Student: The target is the eukaryotic small ribosomal subunit protein eS10.

Target sequence: MLMPKKNWVAIYELLFKEGVMVAKKDVHMPKHPELADKNVPNLHVMKAMQSLKSRGYVKEQFAWRHFYWYLTNEGIQYLRDYLHLPPEIVPATLRRSRPETGRPRPKGLEGE

Starting nanobody: QVQLQESGGGLVQAGGSLRLSCTTSGFTSRIIILSWFRQAPGEEREFVGAIRARSGVLYYADSVKGRFTISRDNAKNTFYLQMNSLKTEDTAVYYCAAIARSSDGRSLIEYWGQGTQVTVSS

Structure prediction before any mutation:
């Protein structure tokens, strides 16, 4: 409920950067492992993800005592706006690798 | 597609050590999380540990903390589970699993290996 803004920002930054948030279903875990350096409790991550899920910004999957939340397209746009990020910045889940064949960049995308 | 192949299972005495390997192939750059699970006969599959592919953050089940260590060698596309101080209750089929992004990047896909048997005798 009364979560510090610094914790909301840290959680949203990690979620956007990775495209996926993971949290153990453990009410006794005082710090989230990927945000321990920022002193963010596991409960704050879980509450933030519940809020985003209710608004359709993440989808939730539960397996083996862990929650996995991944951004929807709407969630990506919401977090980009919230974090004041440029439109070309995308989560890791959307970054494309080079084509497997090693072919040059697609025709029409070359600015050279 | 991501392919996972476990190896290194076998018979070991209690108190001993064993290292499992999981070789990853295919579109491995899409992998978000690599995990080990185990399943004993008549039981549900149990989480053992995981590594977050980009950050390297490690997760362990309480039952294996301090005894098991996860690592990887990116040059070999290999993910390891070092098991020390083994107990008879560690007997199970061990599975390598991955959560990876789909080819269009809009969803996540679970991939599972075939499993490797670990048997700890007293």

Tutor: All structures here are computed, and every verdict on binding is a prediction drawn from them, not a measurement.

Student: With each chain numbered sequentially, the first round makes S55->D and S103->D in the binder. What happens?

Tutor: Predicted binding is reduced. In CDR2, S55 only grazes target E34, while S103 in CDR3 has no stable contact. The variant has no reliable pose, so repulsion between D55 and that glutamate is only an inference.

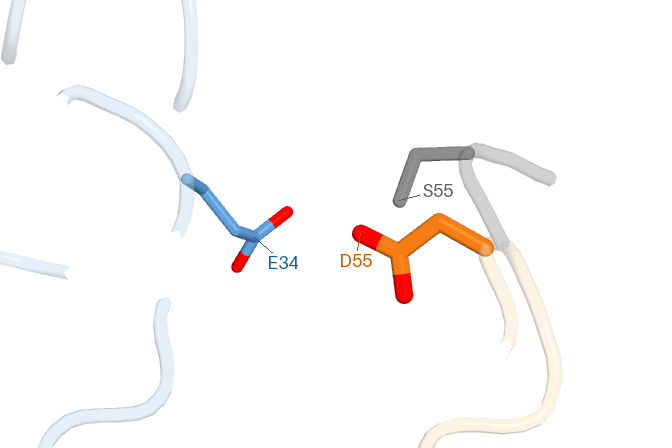
S55->D beside target E34, with the old side chain gray, the new one orange and target residues blue. The close-ups each come from a single predicted structure, whose polar contacts are dashed; some don't hold up in repeat predictions, and the text doesn't count them.

Student: What about S55->D with I99->L and R101->D in CDR3?

Tutor: This underperforms in silico. In the parent sequence, I99 rests on target Y68 and R101 on target T93. Reshaping one and reversing the other's charge may disturb both contacts, but the variant cannot be placed with confidence.

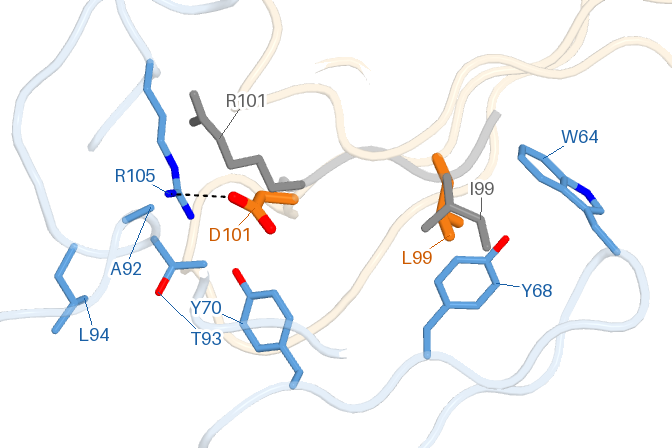
R101->D and I99->L near target W64, Y68, Y70 and T93.

Student: And R54->Q with L108->W?

Tutor: The pair is predicted to bind worse. Glutamine cannot keep R54's salt bridge to target E18, and tryptophan may be too bulky where L108 meets target Y70. Without a dependable pose, either could be responsible.

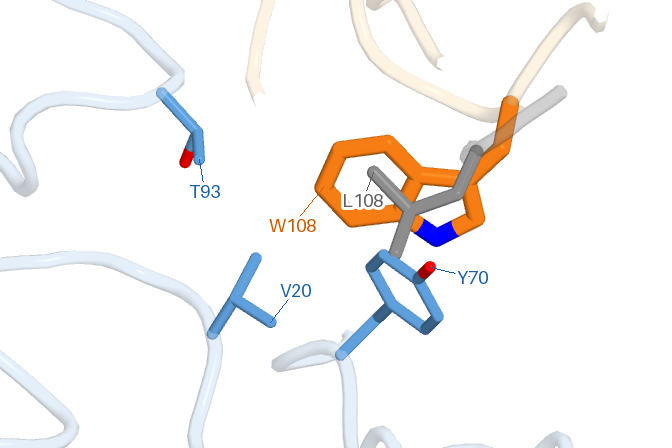
L108->W with target V20, Y70 and T93.

Student: How do I99->W and L108->Y fare?

Tutor: They underperform in silico. The original aliphatic side chains lie against target Y68 and Y70, respectively. Larger rings might crowd this strand, though their contacts remain unresolved.

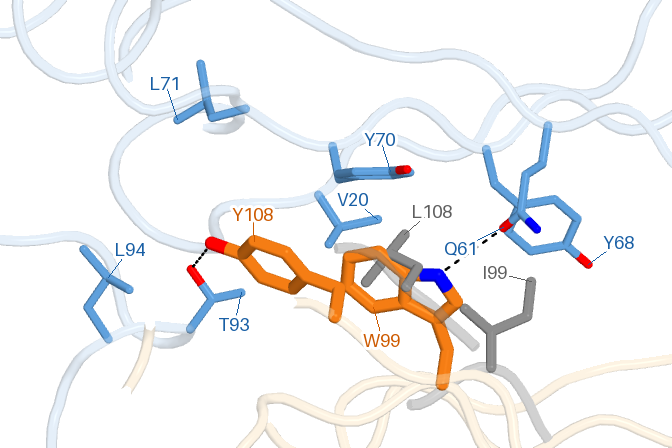
L108->Y and I99->W around target Q61, Y68 and Y70.

Student: What comes of F27->Y, R52->N and Y59->K?

Tutor: Predicted binding is reduced. F27 has no lasting contact, but R52 forms a salt bridge with target E34 and a hydrogen bond to the target's V20 backbone. Binder Y59 lies against target P33 and hydrogen-bonds to E34. The replacements probably disrupt this network, although no clear pose emerges.

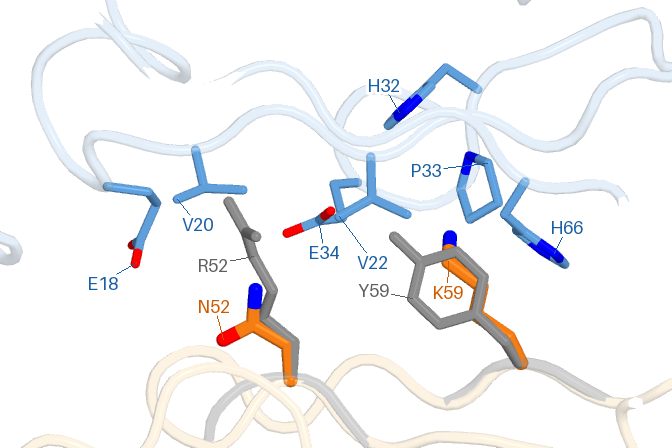
Y59->K and R52->N, overlaid on the parent pose, near target V20, P33 and E34.

Student: Suppose the round combines R52->S, D104->E and L108->Y.

Tutor: That variant is predicted to bind worse, so the starting design remains the parent sequence. Serine lacks the reach and charge that R52 offers target E34, and tyrosine again adds bulk beside target Y70. Binder D104 has no steady partner. The new arrangement is uncertain.

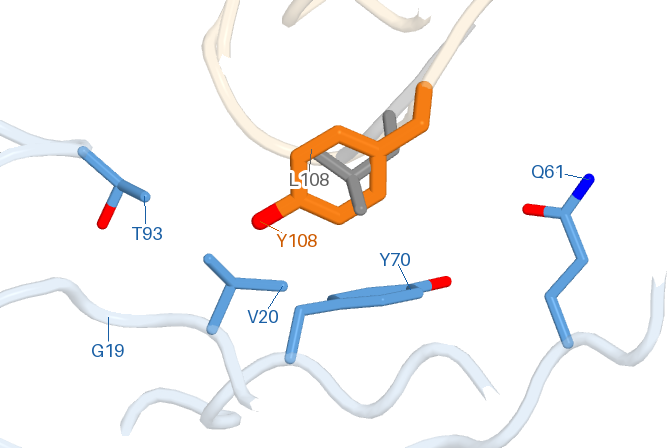
L108->Y near target Q61, Y70 and T93.

Student: What do S29->F and I109->N do?

Tutor: Predicted binding is improved, and this becomes the parent sequence. In CDR1, S29's hydrogen bond to target S97 gives way to F29 packing against target L94 and R96. The pose shifts, and the backbone of binder F27, T28 and R30 gains hydrogen bonds to the same target loop. Position 109 has no stable contact either way, so the ring is the more visible explanation, but it is not tested alone.

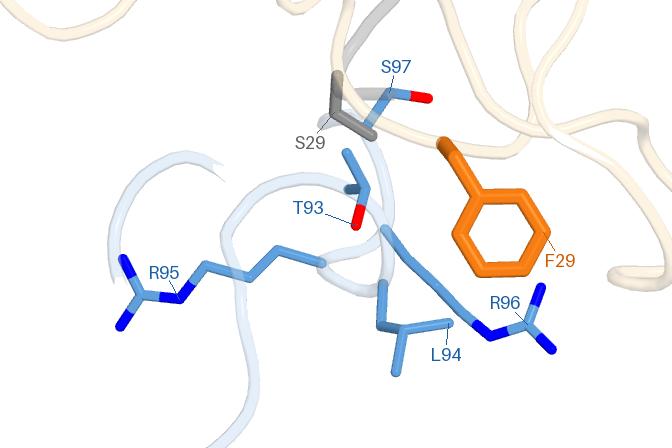
S29->F beside target L94, R96 and S97, with the old binder overlaid on the new pose.

Student: Then F29->Q and Y59->M?

Tutor: They underperform by a wide margin in silico. One removes the ring lying on target L94 and R96, and the other removes a tyrosine that hydrogen-bonds to target E34. Two patches may weaken at once, though there is no trustworthy pose to confirm it.

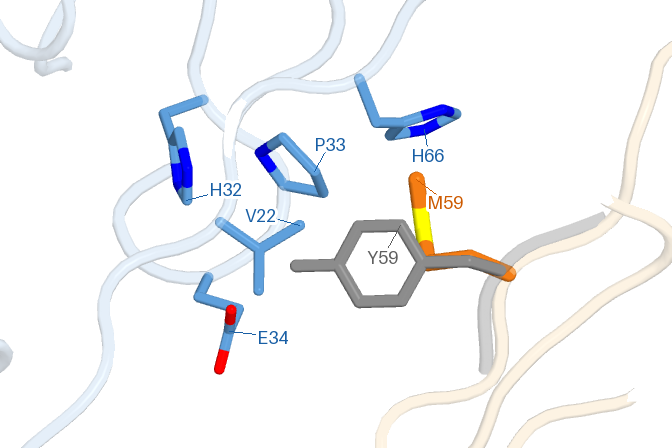
Y59->M, overlaid on the parent pose, near target P33, E34 and H66.

Student: How about R52->Y with R54->Q?

Tutor: Predicted binding is reduced. Y52 settles against target V22 and hydrogen-bonds to its backbone, while Q54 touches target K17. However, the arginines' salt bridges to target E18 and E34 disappear, as does binder Y59's hydrogen bond to the latter. The new contacts apparently fail to compensate.

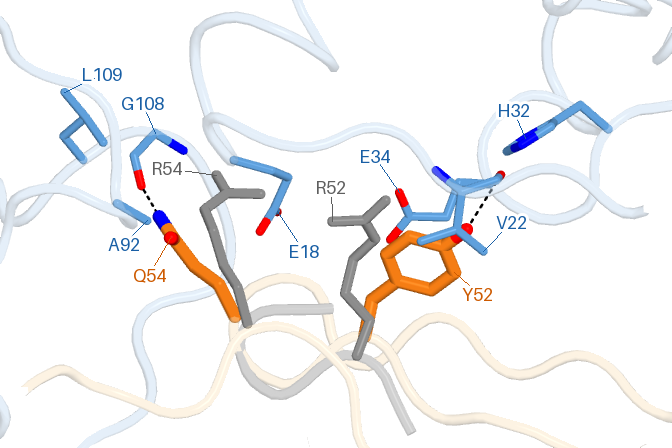
R52->Y and R54->Q with target E18, V22 and E34.

Student: What is the result of R30->K and I32->D in CDR1?

Tutor: The variant is predicted to bind far worse. Lysine keeps the charge of R30, which lies against target R95. Aspartate, however, puts a charge where I32 nestles against target V20, A92 and T93. Burying that charge seems the likelier problem, but the pose is unresolved and neither replacement is tested alone.

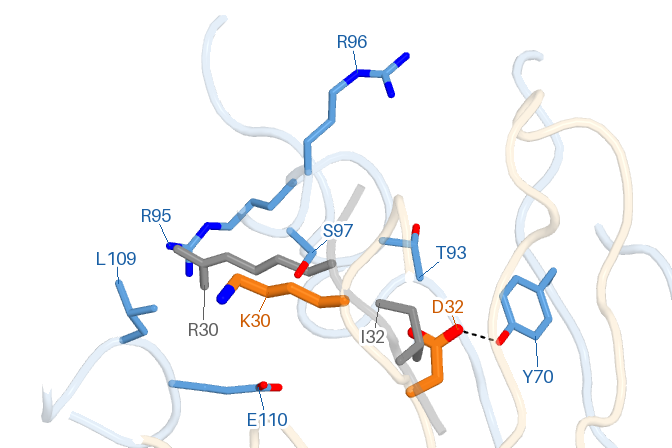
R30->K and I32->D near target T93, R95 and R96.

Student: What follows from I33->T, R101->F and S102->G?

Tutor: This outperforms the parent sequence in silico, and all three carry forward. T33 keeps the packing on target Y68 and adds a hydrogen bond, as suits a small side chain with both a methyl and a hydroxyl. F101 trades arginine's hydrogen bond to the target's T93 backbone for contact with Y70 and T93. Position 102 still has no lasting partner. The pose also moves, and credit cannot be divided among the three.

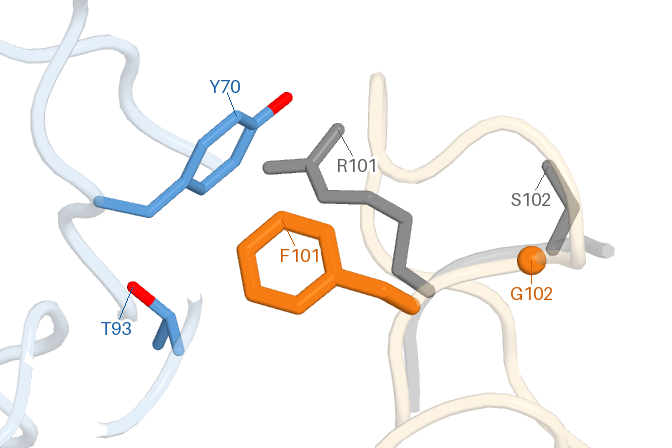
R101->F and S102->G near target Y70 and T93, with the old binder overlaid on the new pose.

Student: And F29->D, R30->N and F101->T?

Tutor: Predicted binding is reduced. F29's ring lies across target R95 and R96, whereas D29 offers only a backbone hydrogen bond to R96. N30 merely brushes that arginine and lacks R30's backbone bond to target S97. T101 keeps target T93 but no longer reaches Y70. Losing both rings plausibly costs too much packing.

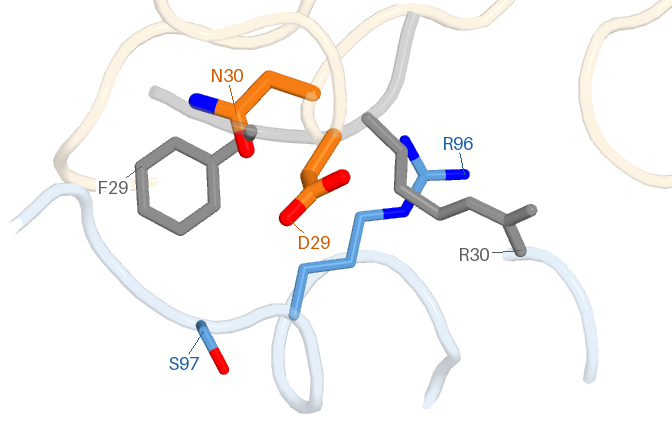
F29->D and R30->N near target R96 and S97, with the old binder overlaid on the new pose.

Student: How does R52->I with R54->L compare?

Tutor: Predicted binding is essentially unchanged, and the parent sequence stays. I52 still touches target V22 and L54 still touches target E18, but the salt bridges to E18 and E34 vanish. So does R54's positive charge near target K17 and R95, so relief from repulsion may offset the lost attraction.

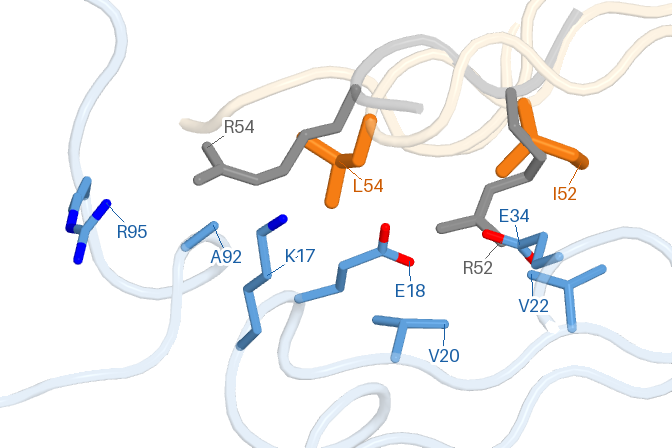
R54->L and R52->I among target K17, E18, V22, E34 and R95.

Student: What if I32->L accompanies R52->I and R54->L?

Tutor: That combination is predicted to bind better and becomes the parent sequence. Since the other two are neutral together, I32->L makes the difference in this background. Like isoleucine, L32 rests on target V20 and Y68, so its own contacts do not explain the gain. Its shape may encourage the shifted pose, in which binder R30 forms a salt bridge with target E18, I52 reaches target H66, and binder Y59 meets target K24.

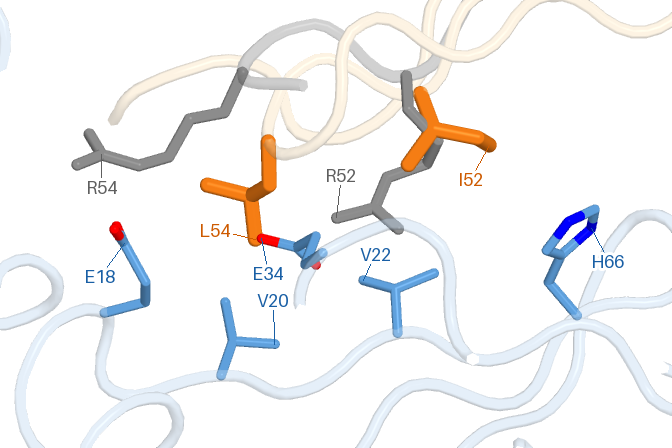
R54->L and R52->I near target E18, V22 and H66, with the old binder overlaid on the new pose.

Student: What happens with F29->S, T33->I and G102->S?

Tutor: Predicted binding is sharply reduced. These reversions remove the ring against target R95 and R96 and the hydroxyl bonded to target Y68, while G102 has no regular contact to lose. The first two look like the costly ones, but no reliable pose supports that inference.

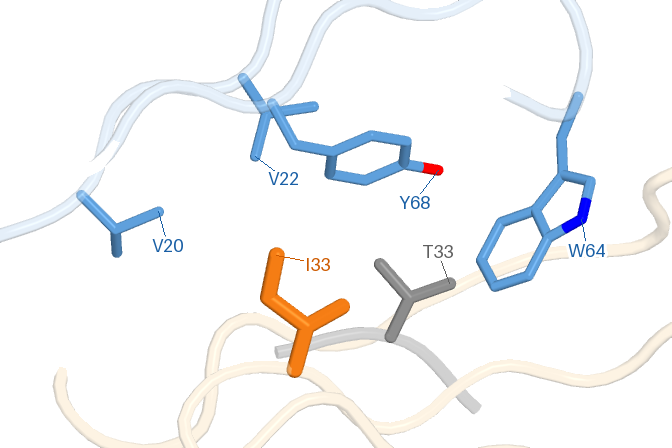
T33->I with target V20, V22, W64 and Y68.

Student: And F29->S with I52->N and L54->R?

Tutor: This underperforms heavily in silico. R54 makes salt bridges with target E18 and E34, but S29 gives up the packing on target R95 and R96, and N52 only skims target V22 and E34, where isoleucine sits against V22 and H66. The added charge pairs apparently cannot replace that packing.

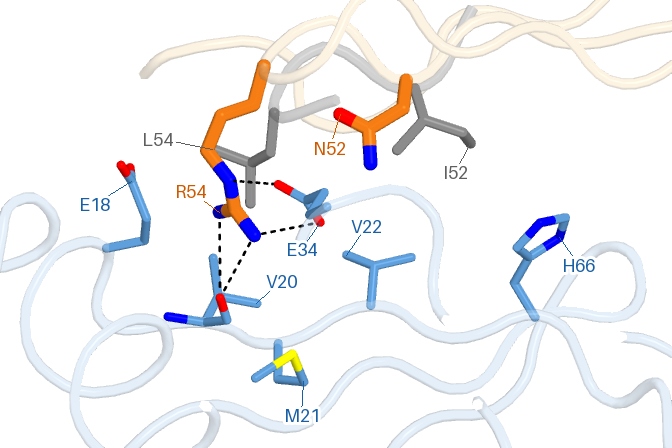
L54->R and I52->N near target E18, V22, E34 and H66.

Student: Which design is best overall?

Tutor: The one carrying S29->F, I32->L, I33->T, R52->I, R54->L, R101->F, S102->G and I109->N. It is predicted to bind far better than the start, with a confidently modelled interface.

Final nanobody: QVQLQESGGGLVQAGGSLRLSCTTSGFTFRILTLSWFRQAPGEEREFVGAIIALSGVLYYADSVKGRFTISRDNAKNTFYLQMNSLKTEDTAVYYCAAIAFGSDGRSLNEYWGQGTQVTVSS

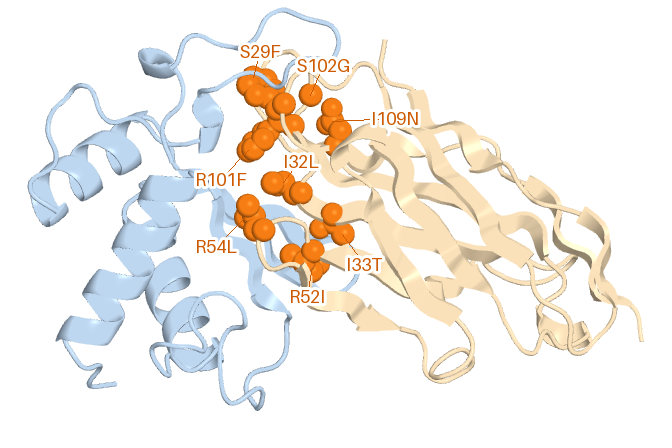
The whole final complex, with the target pale blue, the binder pale orange and side chains that differ from the start as orange spheres.

Student: So what does this target want from a binder?

Tutor: The predictions favor close nonpolar packing with a few well-placed polar groups. They favor aromatic rings at binder position 29, against target R95 and R96, and at 101, against target Y70 and T93. The target's strand residues V20, Y68 and Y70 take aliphatic side chains at binder positions 32, 99 and 108, plus a hydrogen bond from T33, while binder F37, I99 and W112 surround target W64. Binder positions 52 and 54 can be aliphatic, especially alongside L32, with R30 pairing with target E18 and Y59 resting on target K24 and H66.

Although the evidence comes from combined replacements, the predictions disfavor polar residues at binder position 29, small polar ones at 52, aspartate at 32 or 55, and bulky rings at 99 or 108.